User: The target is IscU 2, an iron-sulfur cluster assembly scaffold protein from Archaeoglobus fulgidus.

Target sequence: MYSDKVFDHFQNPRNVGKIEDADGVGTVGNPVCGDLMTIYIKVKDNRIEDIKFQTFGCAAAIATSSMATEMAKGKTIEEALKITRDAVAEALGGLPKQKMHCSNLAADALRRAIVDYFRKNGKIDKIKELGLEKELEKMEKGEMDDHGEYCEA

Starting nanobody: EVQLVESGGGLVQPGRSLTLSCAASGFTVSTDMMGWYRQAPGKQRELVAAITQSFRLYADSVKGRFTISRDNAKNSIYLQMNSLRPEDTALYYCARASVTGPEGLVVWGQGTQVTVSS

Predicted complex (target, then binder):
């Protein structure tokens, strides 16, 4: 059972699409559930100036990506990093328990997009400062959220 | 308007190779999120490989044997399948991520059958 907010964000998704010259790109997924999510960001003055997503996923994957990208838009990097899976689900009025794990991955994709941005700009010190070393390690090893899948740059 | 046309499936012996092709029209593959799914008889459709602007993903079962690639000039993606095994037998679908429609519909091709058998 999905809330009215889930239906709204599923049927009228915000921030759908790709950014051709993105400053950072983050991908997470669960191949067993078939959900895969990519977030694209543009960063200006330490703020997320533009943000878009694409997903292979169900209504929950679309709705969580729509909500998470809305929550992050215009925020500083530090503010955006505070967006959690639980915060996204709560903002949507809740999700079925089985969707929380497989389909509510947008916050993780956003975190990886931010790490990708810092890595591309040679700002490894910021990755360390913000406590994102484990996420960088996962990305370099090609690990997905639940599977340790490959990531090729 | 968006169309995906798969080709390259067939019957092959174990240990052999096949290349699947997916020609896209109605959009540009160059930075899009696309992938290959497969469905074996009696099983759920599963993600085999995906490609995005800067990322490629492979299922554990095909790691090191399968490679996804993109040819922007031909507006196509490919799946190179090496060291094929009987368990790779499935209908393979090319897919494009889409956020339109009630279930977050993925645009699918018709599929191409791969059968690995003696």
């Amino acid at each position: 059972m999905y809330s009215d907010k889930v239906f709204d964000h599923f049927q009228n998704p915000r921030n759908v699409g790709k950014i051709e010259d993105a400053d950072g790109v983050g991908t997470v997924g669960n191949p067993v559930c078939g959900d895969l999510m990519t977030i694209y960001i543009k960063v200006k003055d330490n703020r997320i100036e533009d943000i878009k997503f694409q997903t292979f996923g169900c209504a929950a994957a679309i709705a969580t990506s729509s909500m998470a990208t809305e929550m992050a838009k215009g925020k500083t990097i530090e503010e955006a990093l505070k967006i959690t899976r639980d915060a996204v689900a709560e903002a949507l009025g809740g999700l079925p328990k089985q969707k929380m794990h497989c389909s509510n991955l947008a916050a993780d994709a956003l975190r990886r997009a931010i790490v990708d941005y810092f890595r591309k700009n040679g700002k490894i010190d910021k990755i360390k400062e913000l406590g994102l070393e484990k996420e960088l390690e996962k990305m370099e090893k090609g690990e997905m959220d639940d599977h340790g899948e490959y990531c090729e740059a | 308007e968006v169309q995906l046309v798969e080709s390259g499936g067939g019957l092959v012996q174990p240990g052999r190779s096949l290349t699947l092709s997916c020609a896209a029209s109605g959009f540009t593959v160059s930075t899009d999120m696309m992938g290959w799914y497969r469905q074996a008889p009696g099983k759920q459709r599963e993600l085999v490989a995906a490609i995005t602007q800067s990322f490629r993903l492979y299922a554990d079962s095909v790691k090191g044997r399968f490679t996804i690639s993109r040819d922007n000039a031909k507006n196509s993606i490919y799946l190179q399948m090496n060291s094929l095994r009987p368990e790779d037998t499935a209908l393979y679908y090319c897919a494009r991520a889409s956020v339109t429609g009630p279930e977050g519909l993925v645009v699918w091709g018709q599929g191409t059958q791969v059968t690995v058998s003696s």

How does this design sit on the target?

Model: All structures and outcomes here are computational predictions, not measurements. Numbering runs sequentially along each chain, without an antibody scheme.

Binder residues M33, Y37, A95, A97 and V106 gather around the target's F56, and M33 also lies against target L36, Q54 and T55. In CDR1, T31 hydrogen-bonds to target K18 and E20, and D32 to target Q54. In CDR2, F55 rests on target T27 and M144.

User: What happens with D to E at position 32 and R to T at position 56?

Model: Predicted binding is about the same, so the starting design remains the parent, the best so far. Position 32 trades its hydrogen bond to target Q54 for a salt bridge with target K18, while binder T56 only grazes the surface.

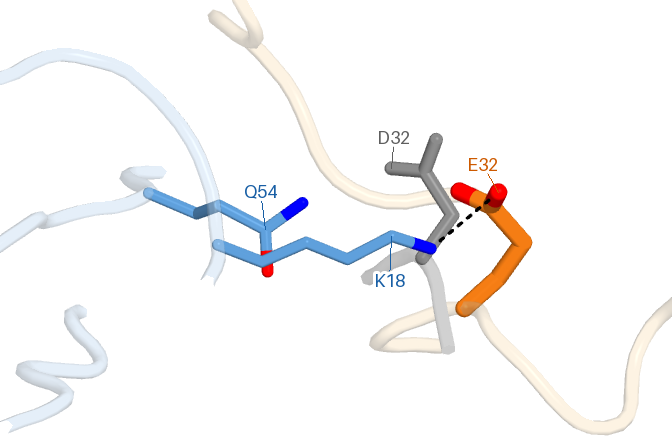
D to E at position 32, with the old side chain gray, the new one orange, and target K18 and Q54 blue. The close-ups each come from a single predicted structure, whose polar contacts are dashed; a bond that most other predictions lack is treated as absent in the text.

User: And Q to K at position 53 with A to G at position 97?

Model: This variant is predicted to bind worse and has no reliable pose. Glycine removes the methyl group that met target F56, a plausible cost, though either substitution could be responsible.

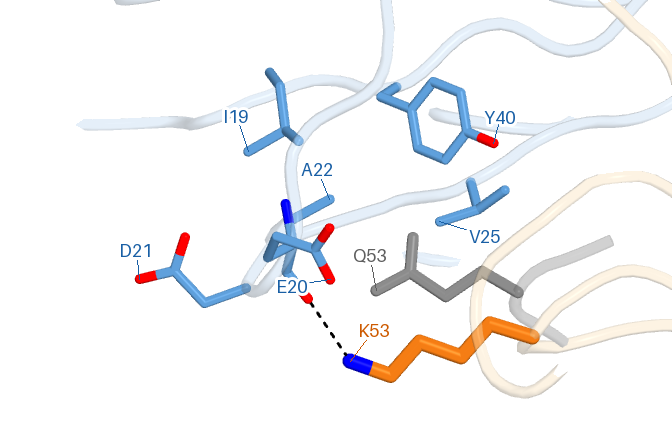
Q to K at position 53, near target E20, V25 and Y40.

User: M to W at position 33 with A to K at position 59?

Model: The predicted effect is strongly negative, and the binder's placement becomes uncertain. Binder A59 had no stable contact, whereas M33 was central, so tryptophan may be too bulky there; the pair cannot prove that.

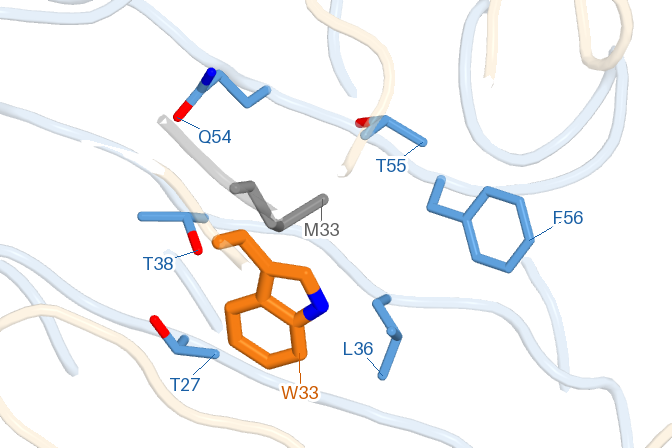
M to W at position 33, with target L36, Q54, T55 and F56.

User: What about M to R at position 33 alone?

Model: It is expected to hurt badly. No dependable pose emerges, perhaps because a charged group is costly to bury where methionine lay against target L36 and F56.

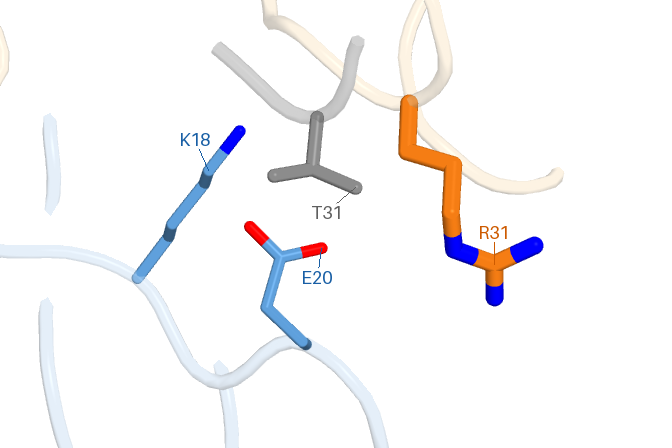
T to R at position 31, with target K18 and E20.

User: To keep the variants in order, T to R at position 31 with G to W at position 101 comes before that single substitution. How does this pair fare?

Model: Little change in binding is predicted, and the parent stays. Binder W101 gains packing against target F10, P13 and I62, but the hydrogen bonds from positions 31 and 32 disappear. The gains and losses may cancel, whereas arginine at position 33 shows no such compensation.

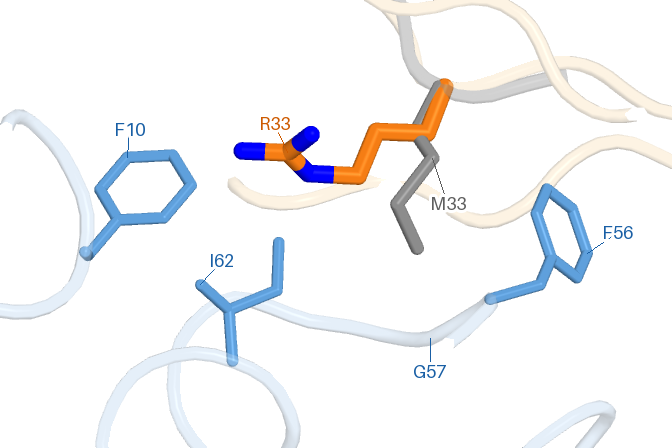
M to R at position 33, with the old binder overlaid on the new pose near target F10, F56, G57 and I62.

User: T to I at position 31 with Y to N at position 58?

Model: By the model, this variant is less likely to bind, and its pose is unresolved. Isoleucine lacks the hydroxyl for bonding to target K18 and E20, although binder Y58, without a steady contact, could matter indirectly.

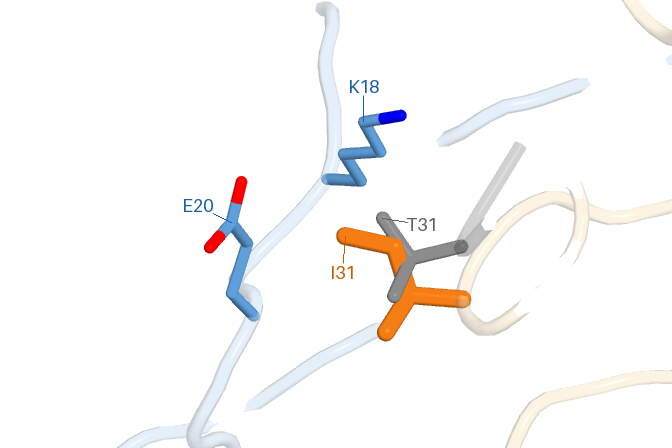
T to I at position 31, beside target K18 and E20.

User: S to D at position 54?

Model: That is expected to hurt. The serine only brushed target V25, and with no trustworthy pose for the variant, the contacts do not explain the loss.

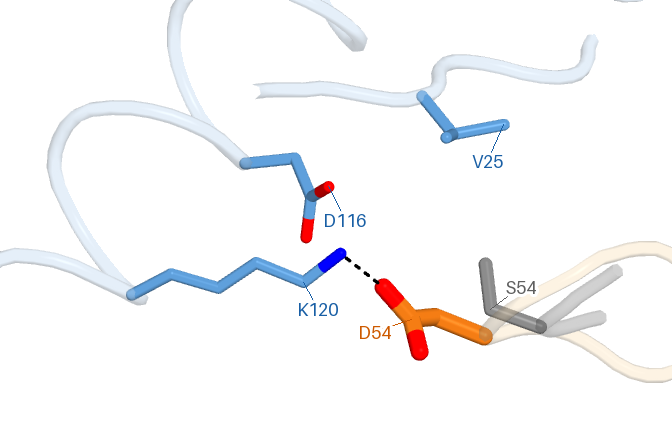
S to D at position 54, with target V25, D116 and K120.

User: Q to M at position 53 with A to H at position 59?

Model: The predicted effect is probably negative. Neither original residue made much contact and the new placement is uncertain, so the cause is unclear.

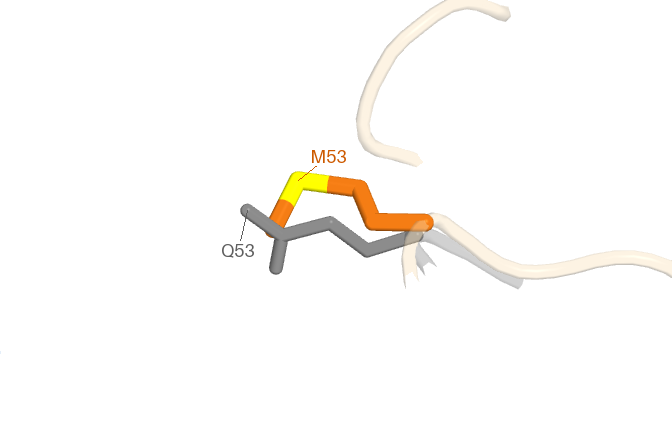
Q to M at position 53, with the old binder overlaid on the new pose.

User: R to N at position 56?

Model: This variant is predicted to bind better and becomes the parent. The arginine had no stable contact, and asparagine only skims target M144. However, the pose shifts: binder F55 gains target V28 and L36, and binder A97 makes a backbone hydrogen bond to target Q54. The benefit therefore seems indirect.

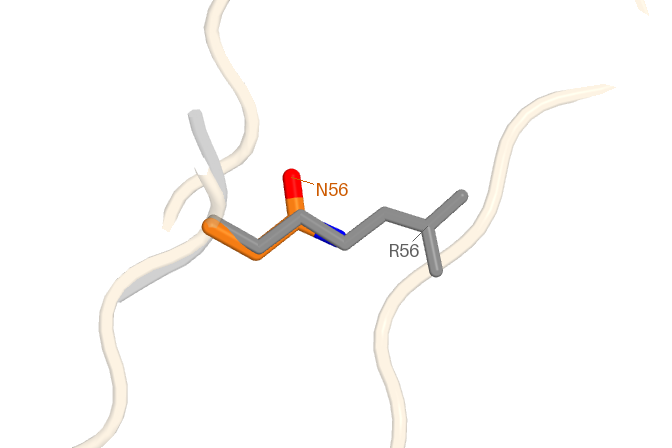
R to N at position 56, with the old binder overlaid on the new pose.

User: From that parent, V to T at position 99?

Model: It is expected to hurt, with some doubt, and is not kept. Both side chains hardly reach target V16, but elsewhere binder F55 loses target V28, L36 and M144, which may be the cost.

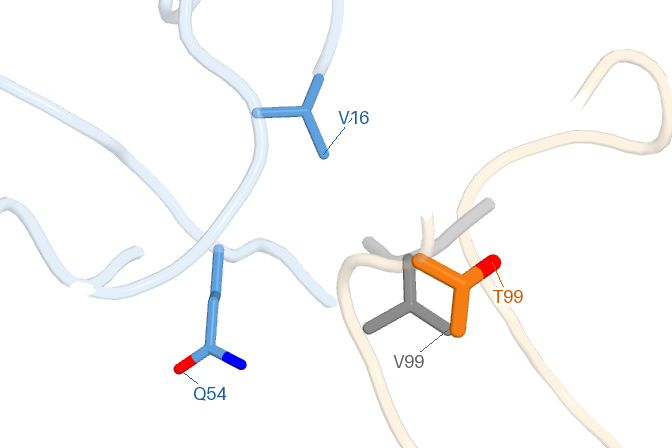
V to T at position 99, with target V16 and Q54.

User: T to D at position 31 with S to G at position 98?

Model: The pair is predicted to bind worse. Glycine gives up serine's packing and its hydrogen bond to the backbone of target T55. The binder moves, and its D32 loses bonds to target K18 and Q54. Either substitution might disturb this polar network.

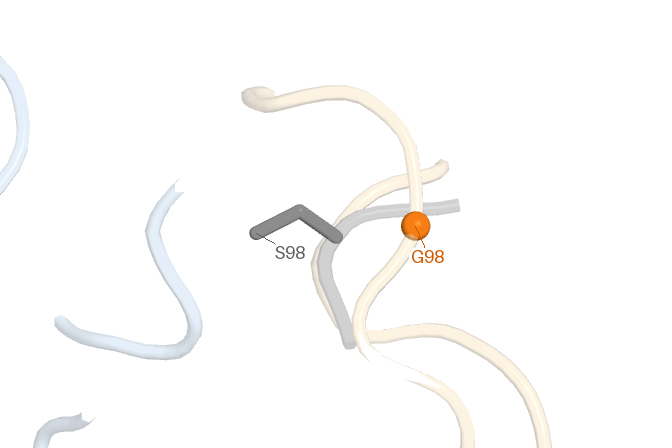
S to G at position 98, with the old binder overlaid on the new pose.

User: D to E at position 32 with V to T at position 99?

Model: The predicted effect is strongly positive, and both carry forward. Binder E32 keeps the salt bridge that D32 had with target K18, despite losing the bond to target Q54 and approaching the like-charged E20. Binder T99 now lies against that same lysine.

Threonine alone was probably unfavorable on this parent, so glutamate makes the difference in its presence. Perhaps the longer acid lets both residues engage the lysine together.

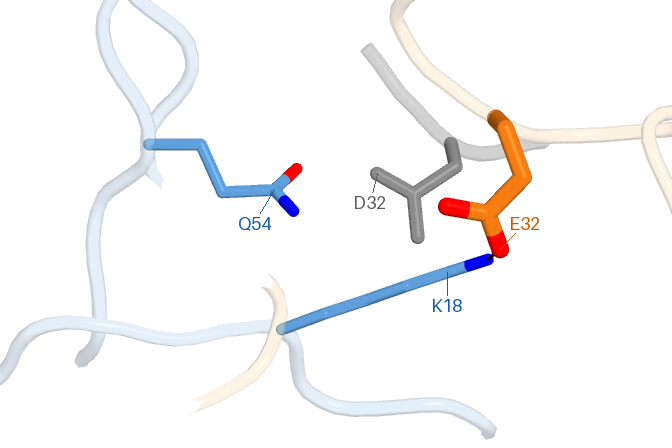
D to E at position 32, with target K18 and Q54.

User: T to D at position 52 with F to V at position 55?

Model: Binding becomes much less likely, by the model. In a shifted pose, binder D52 swaps packing on target T27 and L36 for hydrogen bonds to target T38 and Y40. The smaller V55 keeps only target T27. New polar bonds apparently cannot replace the lost hydrophobic coverage.

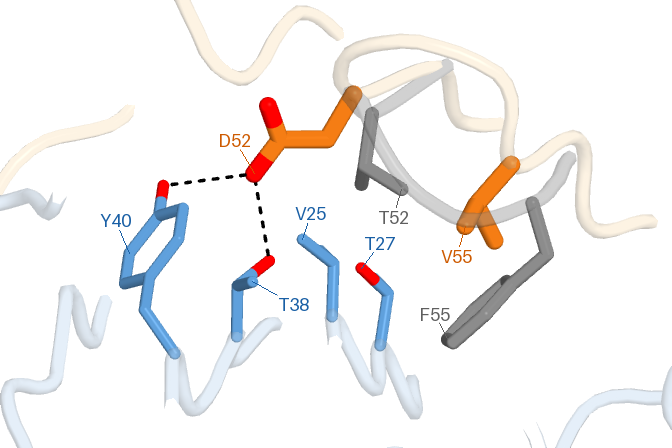
T to D at position 52 and F to V at position 55, with the old binder overlaid on the new pose near target T27, T38 and Y40.

User: M to F at position 33?

Model: This is expected to hurt. The ring reaches additional target residues, T27, M37 and T38, but the pose moves and binder T52 and F55 lose some packing. Together with the tryptophan and arginine variants, this suggests that the site suits a slim, flexible, uncharged side chain.

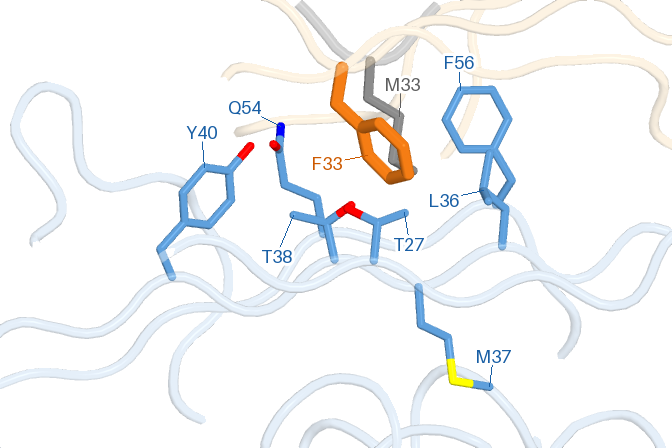
M to F at position 33, among target T27, L36, T38, Q54 and F56.

User: S to A at position 98 with G to V at position 101?

Model: These are expected to help, and the variant becomes the parent. Position 98 keeps its backbone hydrogen bond to target Q54, and position 101 still just grazes target V16. The contacts explain neither the gain nor which substitution supplies it.

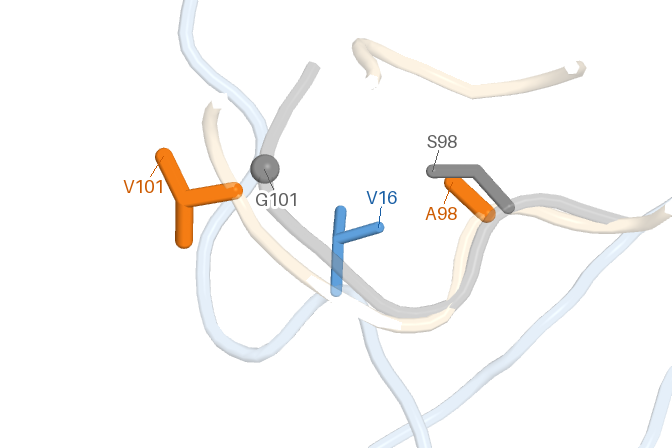
S to A at position 98 and G to V at position 101, with target V16.

User: T to N at position 31?

Model: The predicted effect is neutral, so the parent stays. The hydrogen bond to target K18 goes while binder F55 gains target G29, suggesting that this bond is dispensable here.

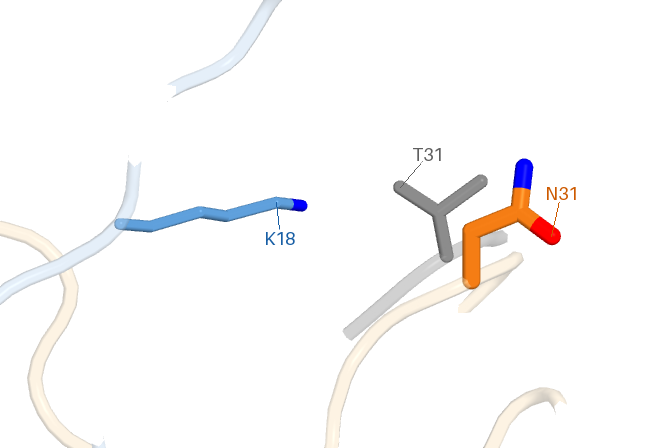
T to N at position 31, beside target K18.

User: M to Y at position 34 with L to Y at position 105?

Model: This variant is predicted to bind far worse. Leucine rested on target V16 and I62, but neither tyrosine holds a contact. The binder shifts, taking its M33 and L47 off target F56, so the added bulk may disrupt the central packing.

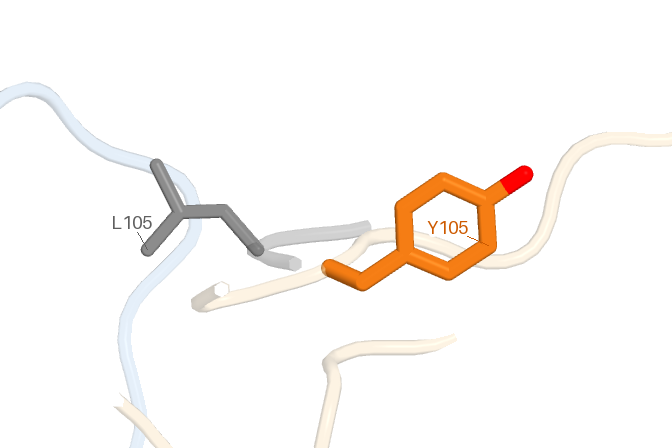
L to Y at position 105, with the old binder overlaid on the new pose.

User: T to R at position 99?

Model: A large negative effect is predicted. Threonine's packing and backbone hydrogen bond with target K18 vanish, and binder L47 and A50 leave target F56 as the pose changes. Arginine's length, or its positive charge near the lysine, may be responsible.

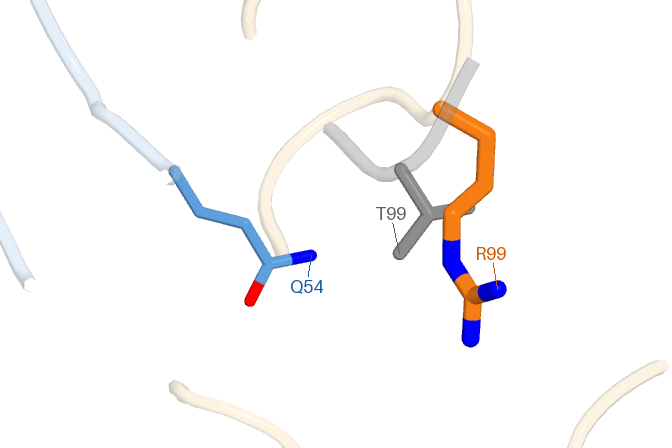
T to R at position 99, with the old binder overlaid on the new pose near target Q54.

User: T to Y at position 99 with V to I at position 101?

Model: The pair is expected to hurt greatly. Tyrosine engages target Q54 instead of K18, isoleucine has no lasting contact, and binder M33 slips off target T55 and F56. As with arginine, a large residue at position 99 may displace the binder, though isoleucine could contribute.

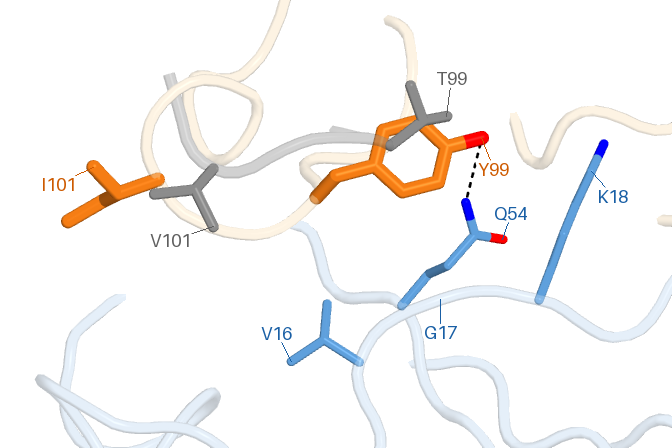
T to Y at position 99 and V to I at position 101, with the old binder overlaid on the new pose near target V16, K18 and Q54.

User: Which design comes out best overall?

Model: The current parent, which is predicted to bind far better than the start and has a confidently modelled interface. It carries D to E at position 32, R to N at position 56, S to A at position 98, V to T at position 99 and G to V at position 101.

Final sequence: EVQLVESGGGLVQPGRSLTLSCAASGFTVSTEMMGWYRQAPGKQRELVAAITQSFNLYADSVKGRFTISRDNAKNSIYLQMNSLRPEDTALYYCARAATTVPEGLVVWGQGTQVTVSS

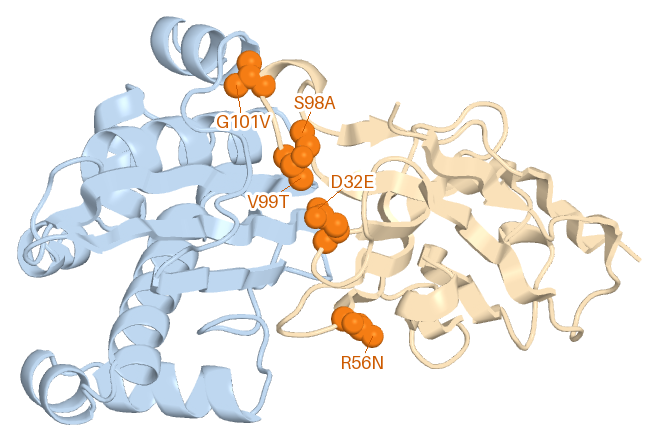
The whole final complex, with the target pale blue, the binder pale orange and side chains that differ from the start as orange spheres.

User: What does this target want from a binder?

Model: The predictions favor a largely hydrophobic enclosure for target F56, formed by binder M33, Y37, L47, A50, A95, A97 and V106, with flexible methionine preferred at position 33. Beside it, binder T52, the aromatic F55 and L57 cover the patch around target T27, L36 and M144, while the aliphatic L105 meets target V16 and I62.

At target K18, they favor glutamate at position 32 paired with a compact threonine at position 99. Asparagine at position 56 and the pairing of binder A98 with V101 are also favored, apparently indirectly.

They disfavor rings or a positive charge at position 33, large side chains at position 99, and trading the CDR2 packing for polar bonds. Extra contacts offer little predicted benefit when they pull the binder off these surfaces.